The target is a bacterial ester cyclase, possibly a single domain of the full protein. Its sequence is: MAADQHEALIRAYIDEVFNGHRVKALEKYWDEDLTSHWLGMETIHGLPAWRAAMEGFFAAFPDAAYTLDDMFFAGDRGVWRGHWQATQQGDWQGIAASGRNVTWTVIIIGRFAGGKLREDWVELDRLGLFQQLGCIPTGS

The binder is an 80-residue minibinder, which starts as: SEVESFIFELTEDEAEEIIEEYKDSPSFKSFSQTYGNKRLYRYNFKLYPEDTDYKYYINLFIIEDDYGNTEPYLFIQIKR

Computed backbone of the complex, before any changes:
Amino acid sequence: MAADQHEALIRAYIDEVFNGHRVKALEKYWDEDLTSHWLGMETIHGLPAWRAAMEGFFAAFPDAAYTLDDMFFAGDRGVWRGHWQATQQGDWQGIAASGRNVTWTVIIIGRFAGGKLREDWVELDRLGLFQQLGCIPTGS
Amino acid sequence: SEVESFIFELTEDEAEEIIEEYKDSPSFKSFSQTYGNKRLYRYNFKLYPEDTDYKYYINLFIIEDDYGNTEPYLFIQIKR
Repeated sequence: MAADQHEALIRAYIDEVFNGHRVKALEKYWDEDLTSHWLGMETIHGLPAWRAAMEGFFAAFPDAAYTLDDMFFAGDRGVWRGHWQATQQGDWQGIAASGRNVTWTVIIIGRFAGGKLREDWVELDRLGLFQQLGCIPTGS
Repeated sequence: SEVESFIFELTEDEAEEIIEEYKDSPSFKSFSQTYGNKRLYRYNFKLYPEDTDYKYYINLFIIEDDYGNTEPYLFIQIKR
């Protein structure tokens, strides 16, 4: 029951936000006081900061498309694994627009409270991403 | 907005000199992450030379293997 509701929420979140780029809809999926953990970066607190981060991402990658590869849910937790395909058309995280096509895998662990996401942990292959952006030679 | 990009392989000493020179820059950021038997370090900052509208995006990447060997790469982008 709860796992079915959480799966439905994440599938809608992926469709509307990840692939629809509808950042205004984030409040449907996230608690206002959310926490988002990104390895090697400052933790994001609260919906306004999260909205700004996602706006920045889609501004830099306006063609970003997400493919869901796997998911599972247990208790108050869910995991979704997928990959992004995008072209860097804007500045992003200290890297000026490269015009490069990139693909990277991301794994997200989410914690649900009150029928919404309250917290997540985001893991991605940053080395592979920087190599594709032309920042690091391939084959090292 | 056209961007010119340059990548240089550095020595460890050259990489350390850049970190020391710019670590107190207002835009300086650093992070690291482990990937199996490798660790990636990233240091980045921006430069805005006076009398131009050019922006310099500086990224220093250091790839360290599990033996402690490093491969530092300096990635510079220049944007108007």

The site on the target comprises a loop at L39 to M41, a loop running through D91 to A97, and the stretch from L124 to P137, which includes a helix bearing R126, L127 and F130. The binder faces it with side chains from five strands. All structures and outcomes here are computer predictions, and none has been measured. Each round applies two edits to the binder and compares the result with the best design so far.

Round 1 makes N44S and Q77R. N44, on the third strand, only grazes target Q93 and G94, while Q77, on the fifth, rests against target A96 and hydrogen bonds to its backbone. Our calculations indicate that the pair disfavors complex formation, and it is dropped. The variant has no reliable pose. Arginine may be too long for the place beside A96, but either edit could be responsible.

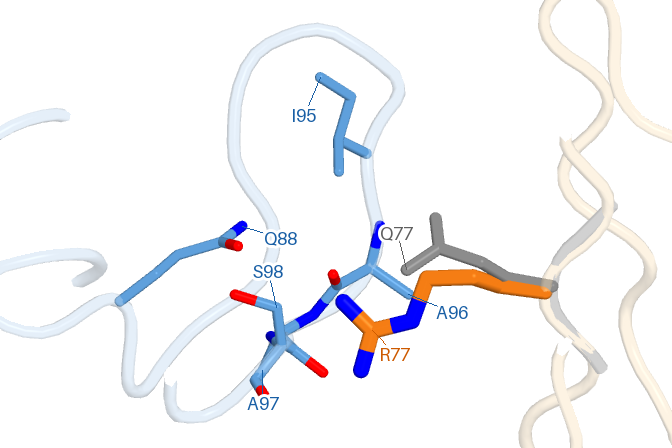
Q77R laid onto the earlier design's pose near target I95, A96 and A97, with the old side chain gray, the new one orange and target residues blue. Throughout, dashed lines are the polar contacts of just the one model drawn; a bond that most other predictions lack is treated as absent in the text.

Round 2 tries N59L and E71V. N59, on the fourth strand, hydrogen bonds to the backbone of target G94, and E71 has no lasting contact. It would seem that the edits leave predicted affinity much lower, so neither is kept. Again the binder cannot be placed with confidence. Leucine's side chain cannot form hydrogen bonds, which makes N59L the likelier cause.

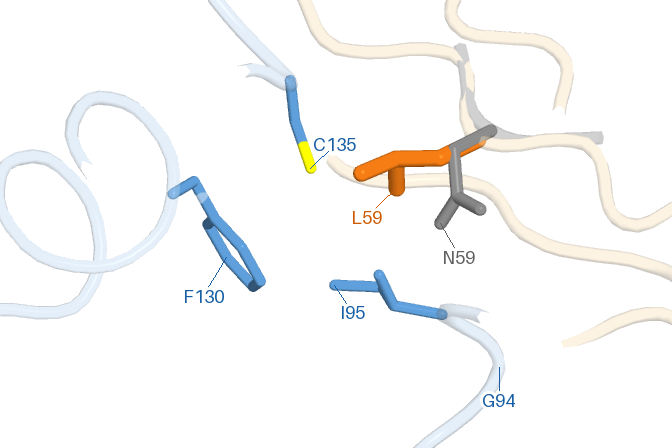
N59L laid onto the earlier design's pose near target G94, I95 and F130.

Round 3 combines F31K with K79H. F31, on the second strand, lies against target G40 and R126, and K79 forms a salt bridge with target D91. After these edits, the computed affinity is lower, and the starting design stays. No dependable pose emerges. Plausibly, lysine brings an unwelcome positive charge near R126, while the mostly neutral histidine is a poor partner for D91.

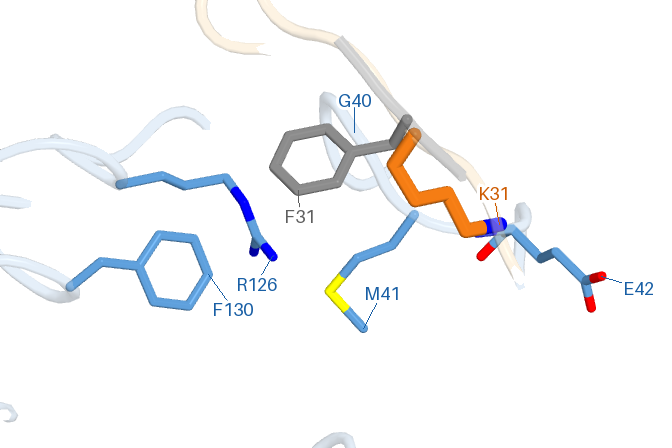
F31K beside target G40, M41 and R126.

Round 4 makes Q33W and Y35Q, both on the second strand. Q33 touches only target L39. Y35 lies along target D125, R126 and L127, hydrogen bonding to the backbone of the latter two. The variant's predicted affinity comes out far ahead, and it becomes the best design so far. W33 spreads across target L39, G40, R126 and F130. Q35 keeps the L127 contacts and adds a hydrogen bond to D125. The broad indole and the new polar pairing probably outweigh the contacts that binder F31 and L40 give up, though we cannot divide the credit.

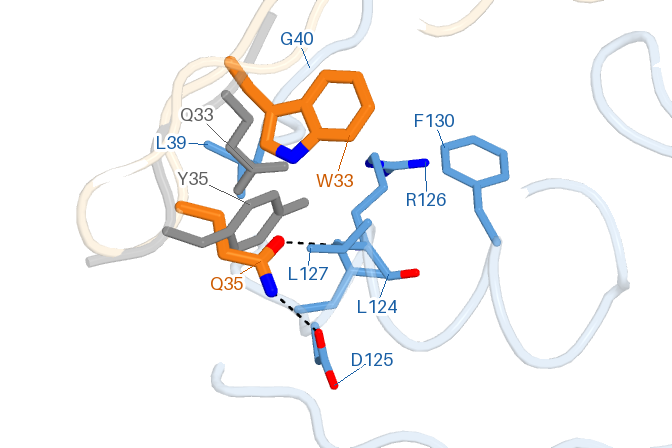
Q33W and Y35Q among target L39, D125, R126, L127 and F130.

Round 5 pairs Q35Y with R42Y. Q35 hydrogen bonds to target D125 and the L127 backbone. R42, on the third strand, bonds to the backbone of target Q93 and leans on F130. In the model, the edits render the binder far less sticky, and both are discarded. Y35 still touches L127 but makes neither hydrogen bond, whereas Y42 preserves arginine's contacts. This suggests that the polar bonds at 35 matter, although losing the charge at 42 may also hurt.

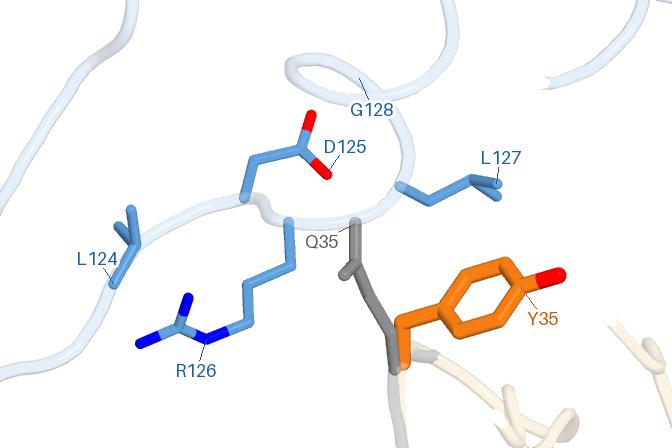
Q35Y beside target D125, R126 and L127.

Round 6 introduces F31M and Y54D. F31 now touches target G40 and M41, while Y54 sits in a loop with no regular target contact. Our calculations indicate that the pair favors complex formation, and both edits are carried forward. M31 holds G40 and M41 and also reaches target R126, and binder L40 regains target L127. Flexible methionine may fit beside W33 more easily than a rigid ring does. D54 makes no steady contact, so any contribution from it is unexplained.

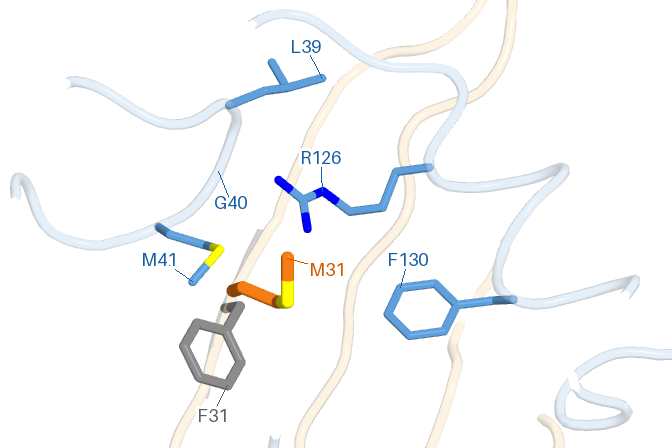
F31M beside target G40, M41 and R126.

Round 7 tests R42F and F75L. R42 bonds to the target's Q93 backbone and contacts I95 and F130, while F75, on the fifth strand, covers target G134 and C135. It would seem that the modelled affinity ends up much lower, and the edits are set aside. F42 retains the nonpolar contacts without the hydrogen bond, and L75 reaches only C135. Either loss could matter, and a flat ring may be the better cover for a glycine.

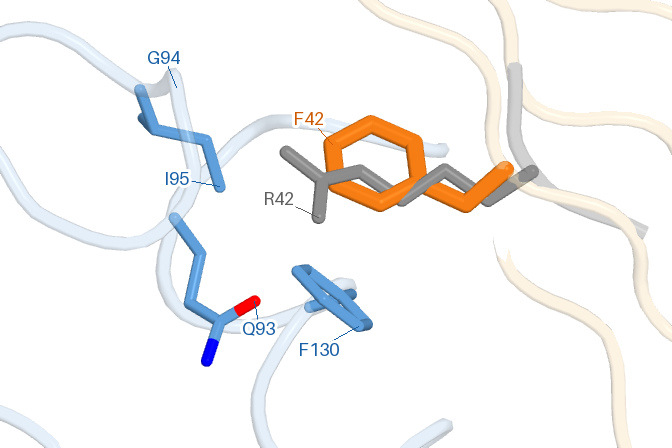
R42F near target Q93, I95 and F130.

Round 8 makes M31F and Y73N. M31 touches target G40, M41 and R126, and Y73, on the fifth strand, lies over target I136 and P137. After the edits, the predicted affinity is lower, so they are not retained. F31 misses R126, and the small, polar N73 misses I136. The result agrees with a preference for methionine at 31, but uncovering the hydrophobic I136 could explain it too.

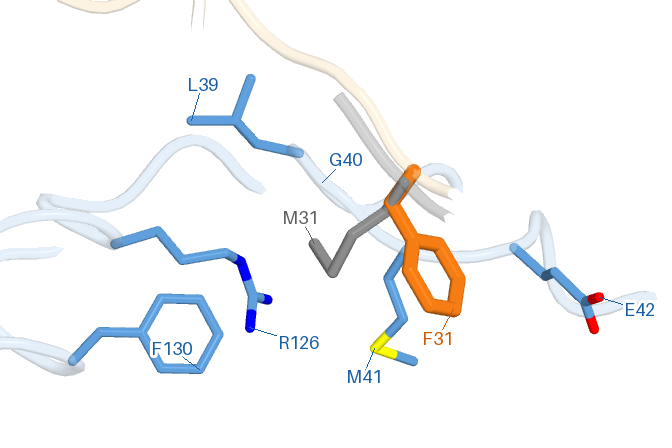
M31F beside target G40, M41 and R126.

Round 9 combines N44R and Y57A. N44 brushes target Q93 and G94. Y57, on the fourth strand, hydrogen bonds to target D91 and rests on D91, G94 and A96. The variant's computed affinity comes out behind, and the best design so far stands. R44 settles against Q93 and G94, bonding to the Q93 backbone, but A57 hardly reaches even G94. The new contacts apparently cannot repay the loss of tyrosine's ring and hydroxyl.

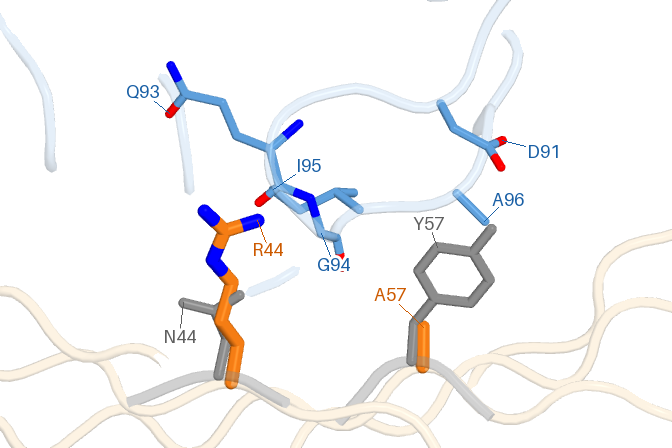
N44R and Y57A along target D91, Q93, G94 and A96.

Round 10 tries R42I and F61V. R42 spans target Q93, I95 and F130, and F61, on the fourth strand, sits against target F130, C135 and I136. The edits are predicted to render the binder less sticky, and they are dropped. I42 keeps only F130, and V61 only I136. These shorter, branched side chains are hydrophobic, but they probably lack the reach to fill this part of the interface.

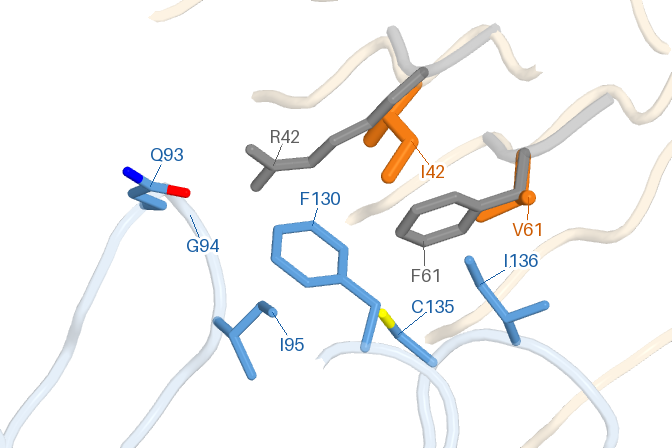
R42I and F61V near target Q93, I95, F130, C135 and I136.

Round 11 makes W33F and N44S. W33 contacts target L39, R126 and F130, while N44 just skims target Q93 and G94. Our calculations indicate that the pair strongly disfavors complex formation, so neither is adopted. S44 has no steady contact. F33 keeps tryptophan's partners and adds target L127, which binder Q35 and L40 no longer lie against. The smaller ring may shift the packing, but the contacts do not readily explain so large a drop.

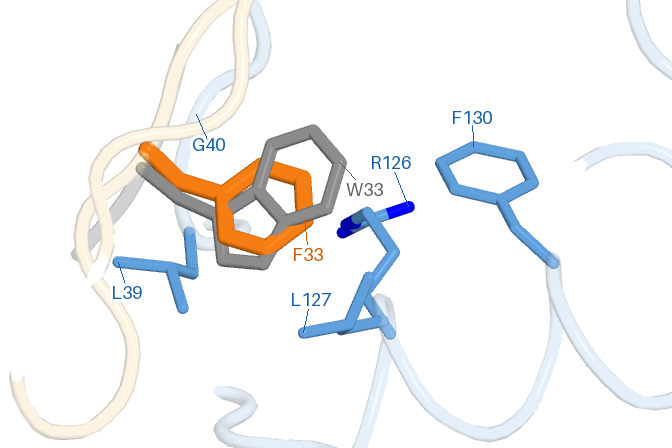
W33F among target L39, R126, L127 and F130.

Round 12 pairs W33Y with Q77E. W33 bridges target L39 and the helix residues R126 and F130, and Q77 holds target A96. It would seem that the edits leave expected affinity far lower, and both are rejected. Y33 loses L39, binder M31 loses target R126, and binder Q35 loses target L127. E77 keeps glutamine's contacts. As in round 11, a smaller ring at 33 appears to unsettle its neighbors, although the charge at 77 may add a cost.

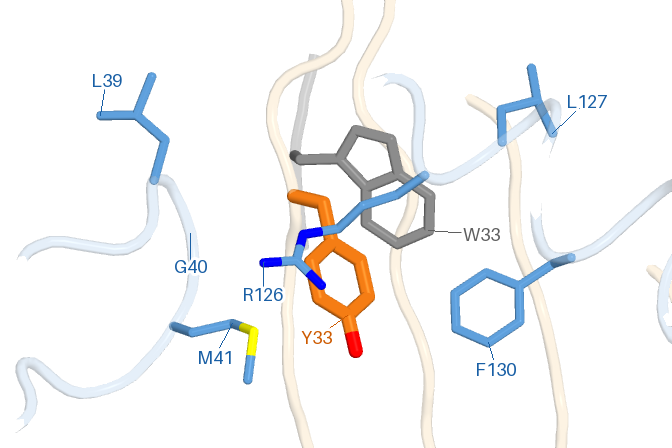
W33Y among target L39, R126 and F130.

Round 13 introduces Y57N and Q77D. Y57 engages target D91, G94 and A96, and Q77 bonds to the backbone of that same alanine. After the edits, the modelled affinity is much lower, and the best design so far is unchanged. N57 is left with a hydrogen bond to the G94 backbone, while D77 maintains the A96 contacts. Removing tyrosine is the more visible loss, but an acid in the vicinity of target D91 could also be unfavorable.

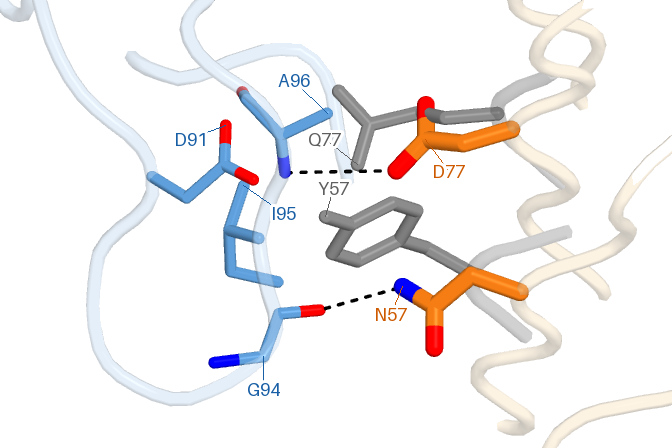
Y57N and Q77D near target D91, G94 and A96.

Round 14 tests N44Q and K79S. N44 sits at the fringe of target Q93 and G94, and K79 pairs with target D91. The variant's predicted affinity comes out behind, so it is set aside. Q44 gains a hydrogen bond to the Q93 backbone, but S79 loses touch with the target. The salt bridge is probably worth more than the added bond.

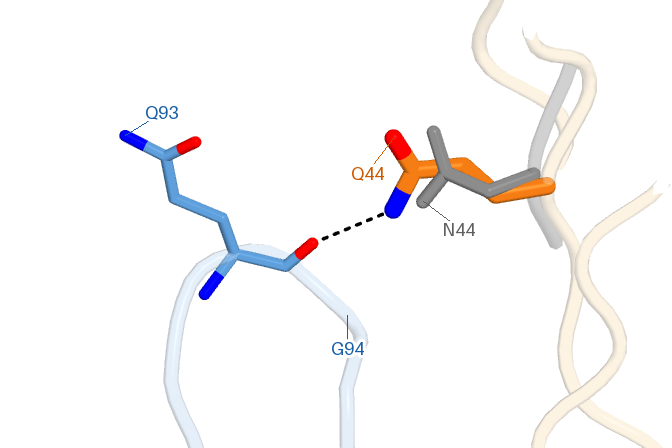
N44Q beside target Q93 and G94.

Round 15 makes R42D and Y73Q. R42 contacts target Q93, I95 and F130, and Y73 covers target I136 and P137. By computation, the edits render the binder far less sticky, and they are discarded. D42 scarcely meets Q93 or F130, Q73 keeps only P137, and binder N59 loses its bond to target G94. Aspartate is short and cannot donate a hydrogen bond as arginine does, so it likely weakens the hold on this loop just as I136 loses its cover.

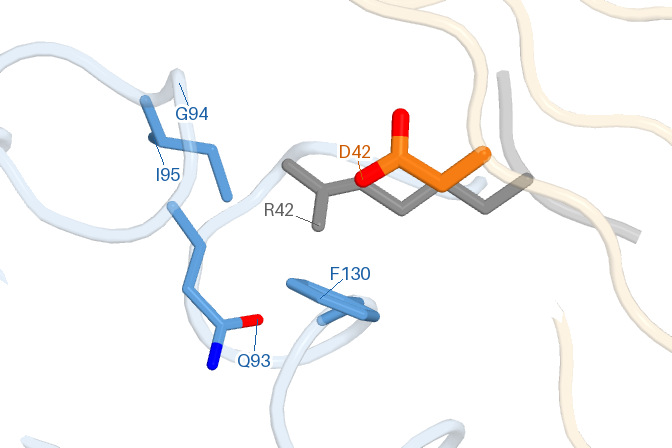
R42D near target Q93, G94, I95 and F130.

Round 16 combines L40R and Q77F. L40, on the third strand, touches target L127, and Q77 rests on target A96 and bonds to its backbone. Our calculations indicate that the pair strongly disfavors complex formation, and it is not kept. The variant has no trustworthy pose. A charge against a leucine and a bulky ring in place of a hydrogen-bonding amide are both plausible causes.

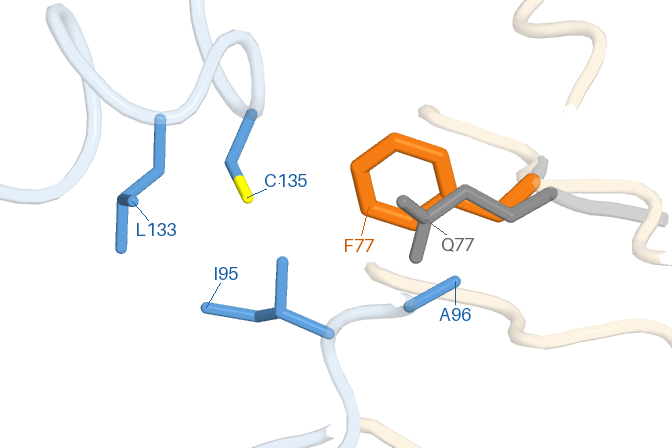
Q77F near target I95, A96 and C135.

The overall best comes from round 6 and carries F31M, Q33W, Y35Q and Y54D. It has a confidently modelled interface and is predicted to bind far better than the start. Its sequence is: SEVESFIFELTEDEAEEIIEEYKDSPSFKSMSWTQGNKRLYRYNFKLYPEDTDDKYYINLFIIEDDYGNTEPYLFIQIKR

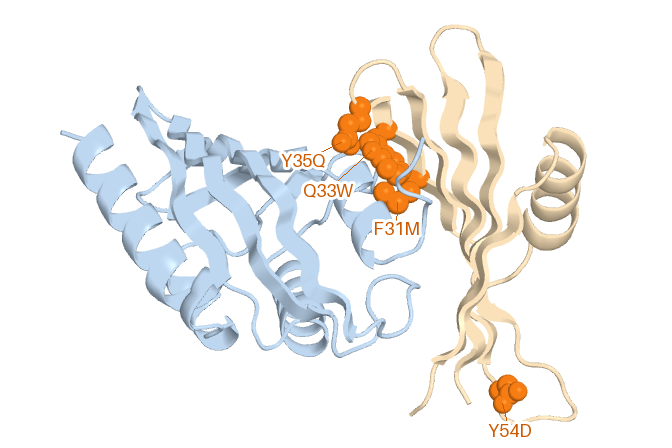
The whole final complex, with the target pale blue, the binder pale orange and the side chains that differ from the start as orange spheres.

What does this target want from a binder? Because the edits come in pairs, each preference is an inference. On the second strand, the predictions favor tryptophan at 33 to span target L39, R126 and F130, flexible methionine beside it at 31, and glutamine at 35 to bond with target D125 and the helix backbone. They favor broad aromatic side chains at 61, 73 and 75 over the target's G134 to P137 segment, and leucine at 40 against target L127.

Along the target's D91 to A96 loop, the predictions favor polar groups with the right reach: binder R42, N59 and Q77 for the backbone, and Y57 and K79 for the D91 side chain. They argue against shrinking the aromatics at 33, 57, 61, 73 and 75, replacing arginine at 42, putting charge or bulk at 77, and giving up an established contact at 57 or 79 for a new one at 44.